# Side-chain replacements in a minibinder for a glyoxalase-like protein

The starting design is a 70-residue minibinder that sits against a glyoxalase-like domain-containing protein, pairing its first and fourth strands with target strands through backbone hydrogen bonds.

Target sequence: MLHHISIGVRDLALASEFYDAALGALGFRRVFEDDTATGYGLEEDKDLLCLKLRPDATPPGAGFHLAFAAPTRAAVDAFHAEALRVGGKDNGAPGLREDYGDHYYAAFLVDPDGHHIEAVINRPLA

Starting design: DDKEAGVEIHIDPKALKEDGRSVSAVVVDGIATVTFSDANGNPLISASWDGAEPNFRRLYERLMRAMAAQ

Here is the predicted structure of the unmutated complex.
Amino acid sequence: MLHHISIGVRDLALASEFYDAALGALGFRRVFEDDTATGYGLEEDKDLLCLKLRPDATPPGAGFHLAFAAPTRAAVDAFHAEALRVGGKDNGAPGLREDYGDHYYAAFLVDPDGHHIEAVINRPLA
Amino acid sequence: DDKEAGVEIHIDPKALKEDGRSVSAVVVDGIATVTFSDANGNPLISASWDGAEPNFRRLYERLMRAMAAQ
């Protein structure tokens, strides 16, 4: 809880449903929550991303970008598919991004509030 | 103060060290990137923003203060 990134979301329940699906595909889970916030991470009470309820939030748009580590290329694919199912917008289908290197495999989305997000794995195939 | 963009970045160097994690912050061509990494140096989450974008000026100034602290 002392070292994380937080973003404002206009509808906490809607945003939590989206990130459950999208980040769940990457192995992230809710690790803390209350009436005004949902925290995602890998260990209980050690959130890496916190959704904070801000009904008047203005999303930062294309000038801001969040990237989440994916454990496999299949997880990147699932991140993209699951997020689209629950109301995310496509911003780049899963695939290699040769401009970033030979092993940069990523997918890009826009969340329900307009945040630009990415899942990425950047390592050689086993 | 940091409500305008709705994005906050919290860095506590003592807690990071206790958890075996690290944070890096770089600015290249006006793009600021903060990365939280695990004990092996593998990235977990990162945030990037255009430091020239007016909506992110406050976030950029806070990043520069955090970098100056440690």

Binder strand 1 runs along target H4 and S6, and strand 4 along target H65 and A67. Binder V7, A47, W49 and F56 gather around target F64, while helix 1 meets the target's N-terminal loop.

All structures and outcomes here come from a structural model and, though plausible, are untested predictions. Each step alters the template, meaning the best design so far, and is compared with it.

## G6N and L16E

Binder G6 shares a backbone hydrogen bond with target G8, and L16 in helix 1 rests on target H3. What do asparagine and glutamate do here?

Prediction: The ranking holds about level, and the template stays. N6 keeps the bond and adds one to the backbone of target T58, while E16 only grazes target H3. These effects may cancel, or both may be small.

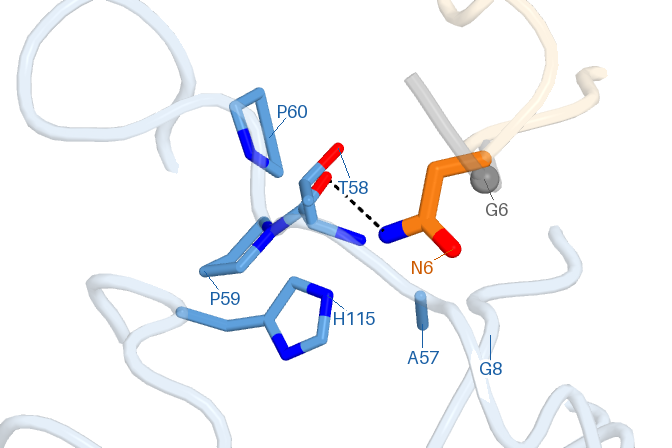
G6N, with the old side chain gray, the new one orange and target residues, including G8 and T58, blue. Dashes in these pictures mark polar contacts in a single prediction; the text goes by what most predictions agree on, which may be fewer bonds.

## P43N and D50G

Binder loop residue P43 brushes target A69, and D50 in strand 4 bonds to target G63, backbone to backbone. How does replacing both fare?

Prediction: The pair underperforms in silico and is dropped. Both positions keep their contacts, but binder F56 loses its packing against target P60 and F64. Glycine's flexibility may loosen the strand, though P43N could also contribute.

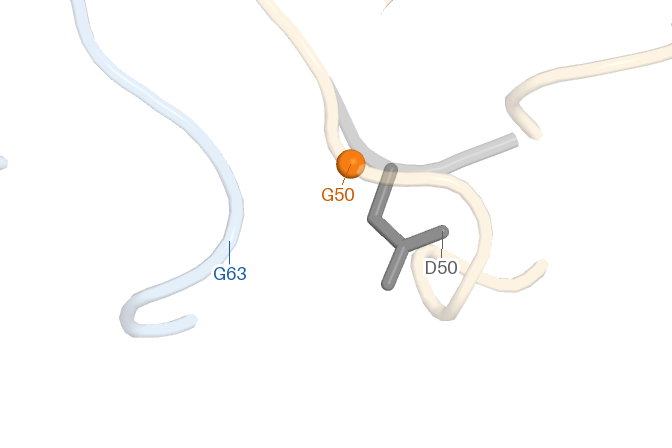
D50G beside target G63.

## D19T

In helix 1, binder D19 hydrogen-bonds to target H3 and forms a salt bridge with target K46. What happens with threonine?

Prediction: Little changes in rank, so D19 stays. T19 merely leans on target K46, whose backbone gains a bond from binder R21. The salt bridge appears dispensable.

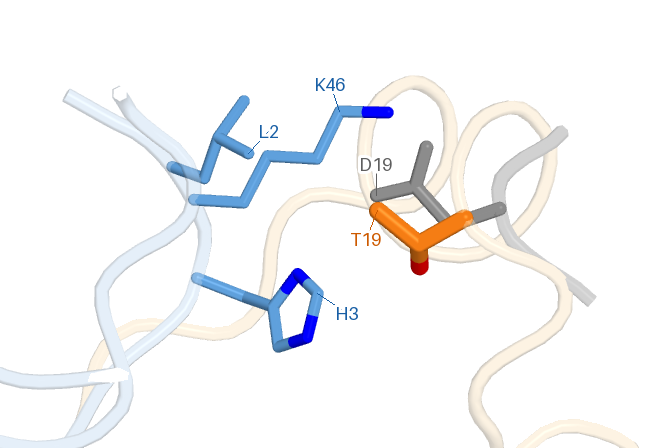
D19T near target L2, H3 and K46.

## W49F

Binder W49, in strand 4, lies against target F64. How does a smaller aromatic ring compare?

Prediction: W49F outperforms the template in silico and is carried forward. F49 meets the same target residue, so the contacts leave the gain unexplained. Phenylalanine may fit this hydrophobic cluster more comfortably.

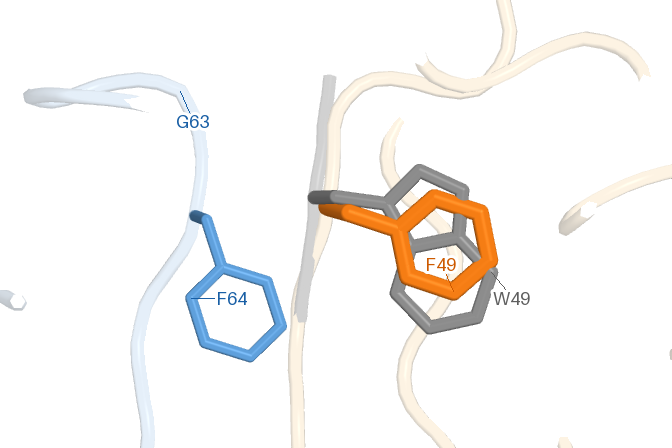
W49F with target G63 and F64.

## A15E

Binder A15, in helix 1, touches target L2. What follows when it becomes a charged glutamate?

Prediction: The result is roughly a tie, and A15 remains. E15 skims target M1 and L2, and binder D12 loses contact with that leucine, suggesting that packing here matters little.

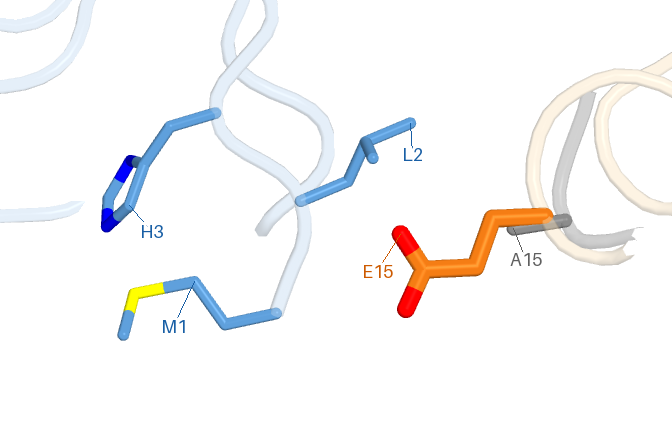
A15E beside target M1, L2 and H3.

## H10S and F56Q

Binder H10 in strand 1 pairs with and rests against target H4, while F56 in helix 2 covers target P60, G63 and F64. What if both rings give way to polar side chains?

Prediction: This variant ranks lower and is set aside. S10 retains only the backbone bond. Q56 bonds to the backbones of target P60 and A62 but leaves F64, as does binder A47. Reduced hydrophobic cover is a plausible cause, although neither replacement is tested alone.

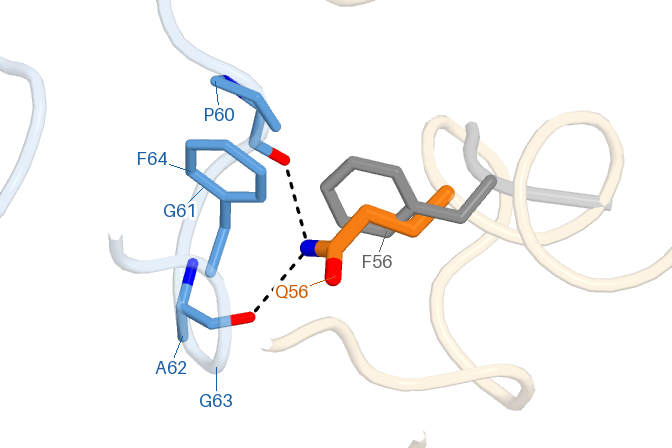
F56Q along target residues P60 to F64.

## I9Y

Binder I9, in strand 1, makes only glancing contact with target H4 and I5. How does tyrosine fare?

Prediction: It ranks far lower, so I9 stays. Y9 presses against target I5, but binder D12 and D19 lose their packing on target L2 and H3, respectively. The bulky ring may push the neighbouring interface out of place.

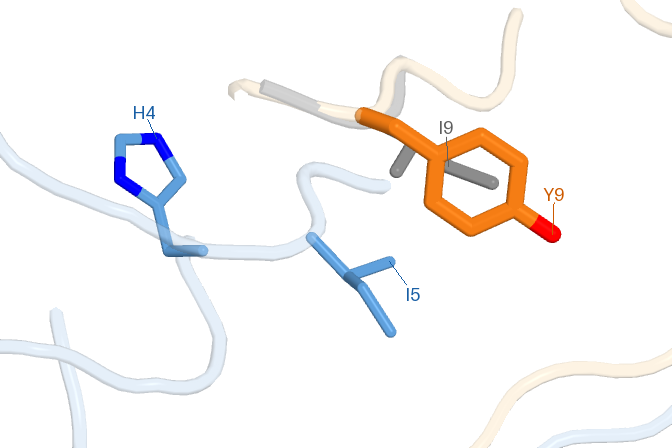
I9Y next to target H4 and I5.

## G6H

Binder G6 holds target G8 through its backbone. What does histidine do in this loop?

Prediction: The design underperforms in silico, and glycine is retained. H6 keeps the bond and reaches target R54. A ring may sit awkwardly beside that arginine, but the contacts offer no clear explanation.

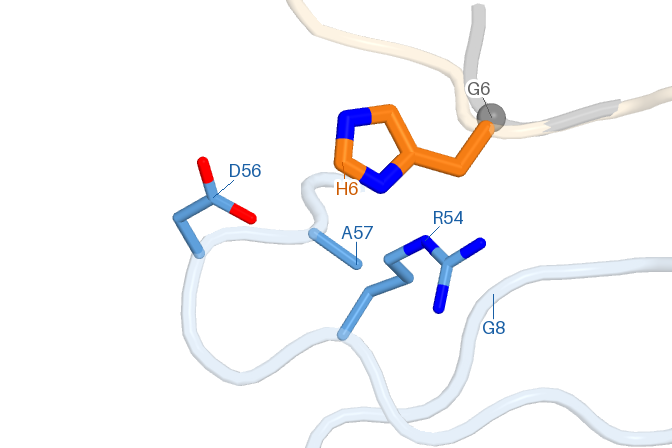
G6H with target G8, R54, D56 and A57.

## A15L and A47Y

Binder A15 touches target L2, and A47 in strand 4 touches target F64. What comes of enlarging both?

Prediction: The pair ranks far below the template and is discarded. L15 shifts to target M1 and H3. Y47 contacts target I5 and F64, while binder F36 loses target H4 and I5. Tyrosine may crowd out F36, though the leucine's share is unknown.

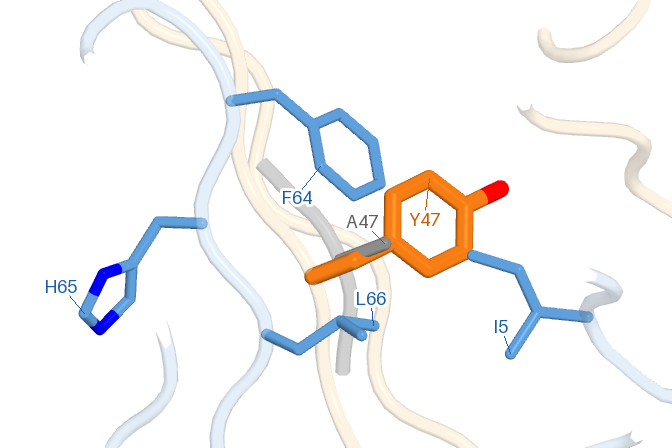
A47Y among target I5, F64, H65 and L66.

## N55K and L63V

Binder N55 and L63, both in helix 2, have no lasting contact with the target. How do lysine and valine compare?

Prediction: Together they rank higher, and both enter the template. K55 hydrogen-bonds to the backbone of target P60, while V63 stays off the interface. Binder E8 and R21 gain bonds to target S6 and K46, respectively. Lysine's reach may help, but so might altered packing within the binder around V63.

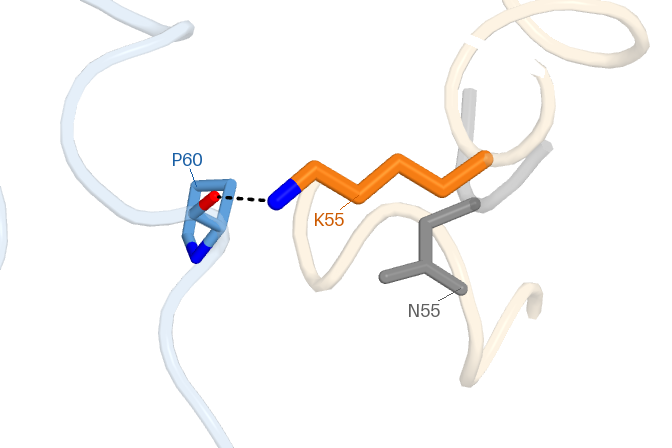
N55K beside target P60.

## L16F and F36M

Binder L16 rests on target H3, and F36 in strand 3 spans target H3, H4 and I5. What happens when the first gains a ring and the second loses one?

Prediction: The combination underperforms in silico and is not kept. F16 has no stable target contact, and binder D19 loses packing against target H3 and K46. M36 reaches the same partners as before, perhaps less snugly. Either replacement could be responsible.

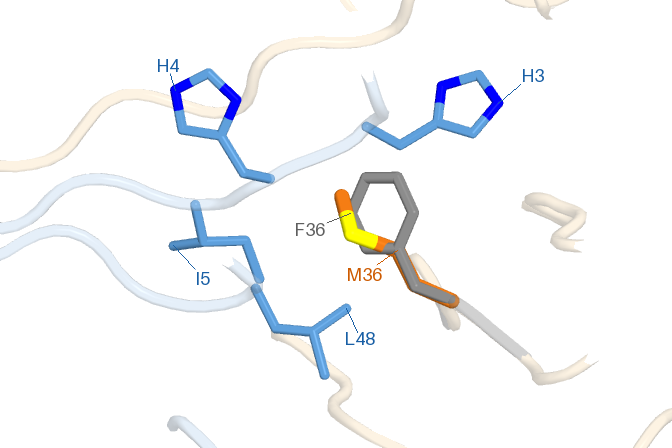
F36M with target H3, H4, I5 and L48.

## V7I

Binder V7, in strand 1, sits against target F64. What does an extra carbon do?

Prediction: The rank is essentially unchanged, and valine stays. The isoleucine also reaches target I7 and P60, so there seems to be room for it, without evident benefit.

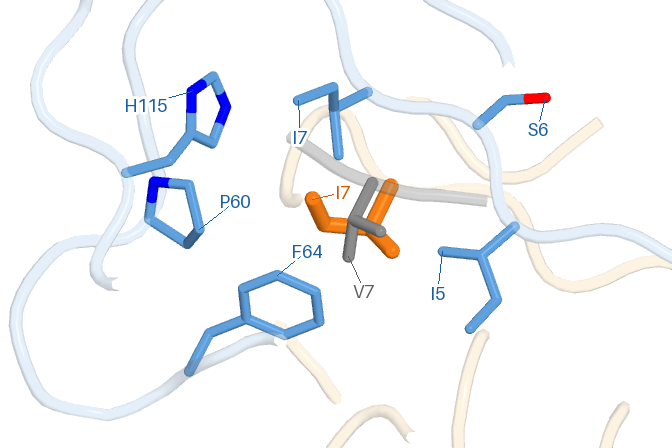
V7I near target I7, P60 and F64.

## G6D

In the current template, binder G6 only brushes target I7, G8, T58 and H115. How does aspartate fare?

Prediction: It about matches the template, which is retained. D6 hydrogen-bonds to the backbones of target G8 and T58 and touches A57. Like asparagine earlier, it may be easier to accommodate than histidine.

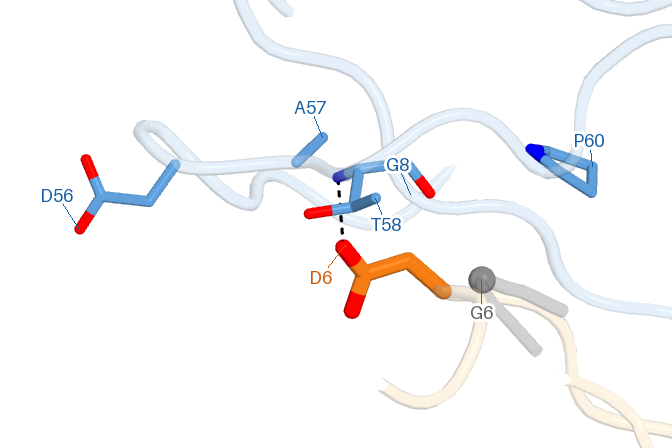
D6, from the G6D replacement, near target G8, A57 and T58.

## R21Y

Binder loop residue R21 bonds to the backbone of target K46 and lies against target L48. What changes with tyrosine?

Prediction: The two rank similarly, and R21 stays. Y21 gives up the bond but still covers target L48, suggesting that either side chain supplies adequate nonpolar surface.

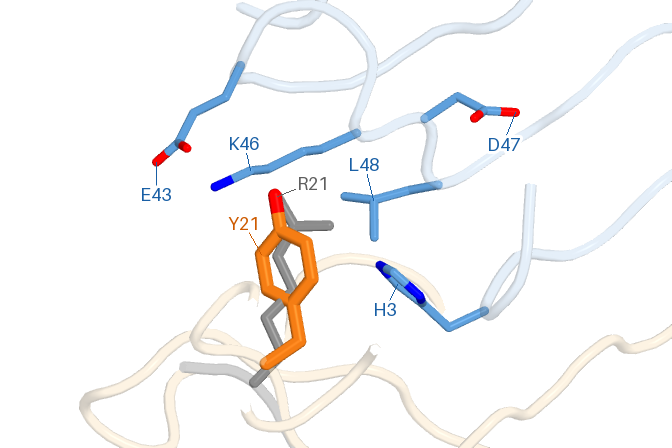
R21Y near target K46, D47 and L48.

## F36L

Binder F36 lies across target H3, H4 and I5. How does leucine, also hydrophobic, compare?

Prediction: Leucine ranks lower and is not adopted. L36 packs against target L48 instead of those three residues. This single replacement suggests that the ring's size and flat shape suit the site.

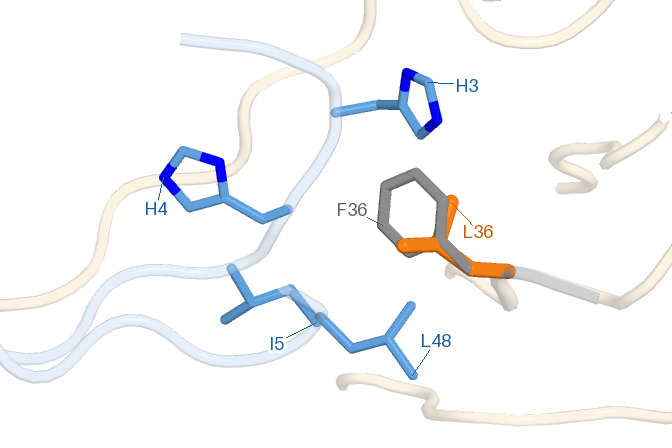
F36L with target H3, H4, I5 and L48.

## A47V and S48V

In strand 4, binder A47 touches target F64, and S48 pairs with the backbone of target H65. What do two valines bring?

Prediction: The ranking hardly moves, leaving the template in place. V47 adds contact with target I5 and L66, and V48 with H65, but binder I45 loses target L49. Valine suits strands and is much smaller than tyrosine, which may explain why it is tolerated.

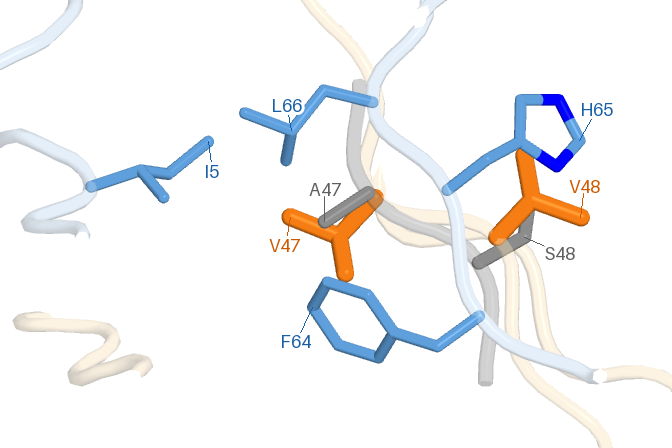
A47V and S48V beside target I5, F64, H65 and L66.

## The final design and what the target wants

The best design carries W49F, N55K and L63V. It ranks far higher than the start, and its interface is predicted with confidence.

Final design: DDKEAGVEIHIDPKALKEDGRSVSAVVVDGIATVTFSDANGNPLISASFDGAEPKFRRLYERVMRAMAAQ

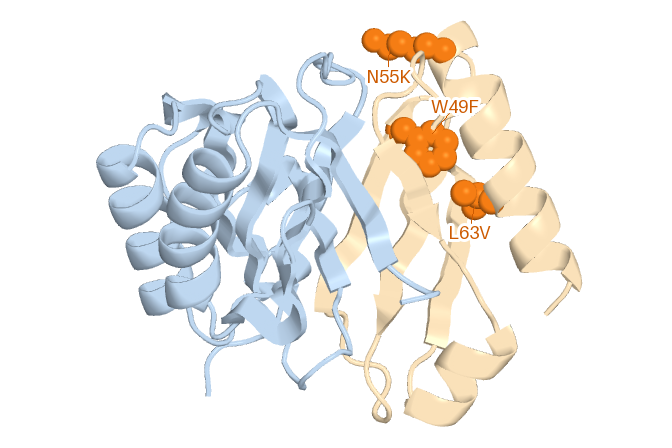
The final complex, with the target pale blue, the binder pale orange and side chains that differ from the start as orange spheres.

The predictions favor a binder that pairs with the target's backbone through positions 8 and 10 on one strand and 44, 46, 48 and 50 on another, backed by well-fitted hydrophobic side chains. Around target F64, they favor phenylalanine at binder positions 49 and 56, valine or isoleucine at 7, and a small residue at 47. Around target I5, they favor binder F36, with isoleucines at 9 and 45. In helix 2, K55 reaching target P60 is favored in combination with V63.

Binder positions 15, 19 and 21 appear more permissive, and extra contacts alone do not ensure a higher rank. The predictions argue against tyrosine at 9, histidine at 6 and leucine at 36. Less certainly, since the evidence comes from paired replacements, they also disfavor tyrosine at 47, glycine at 50 and glutamine at 56.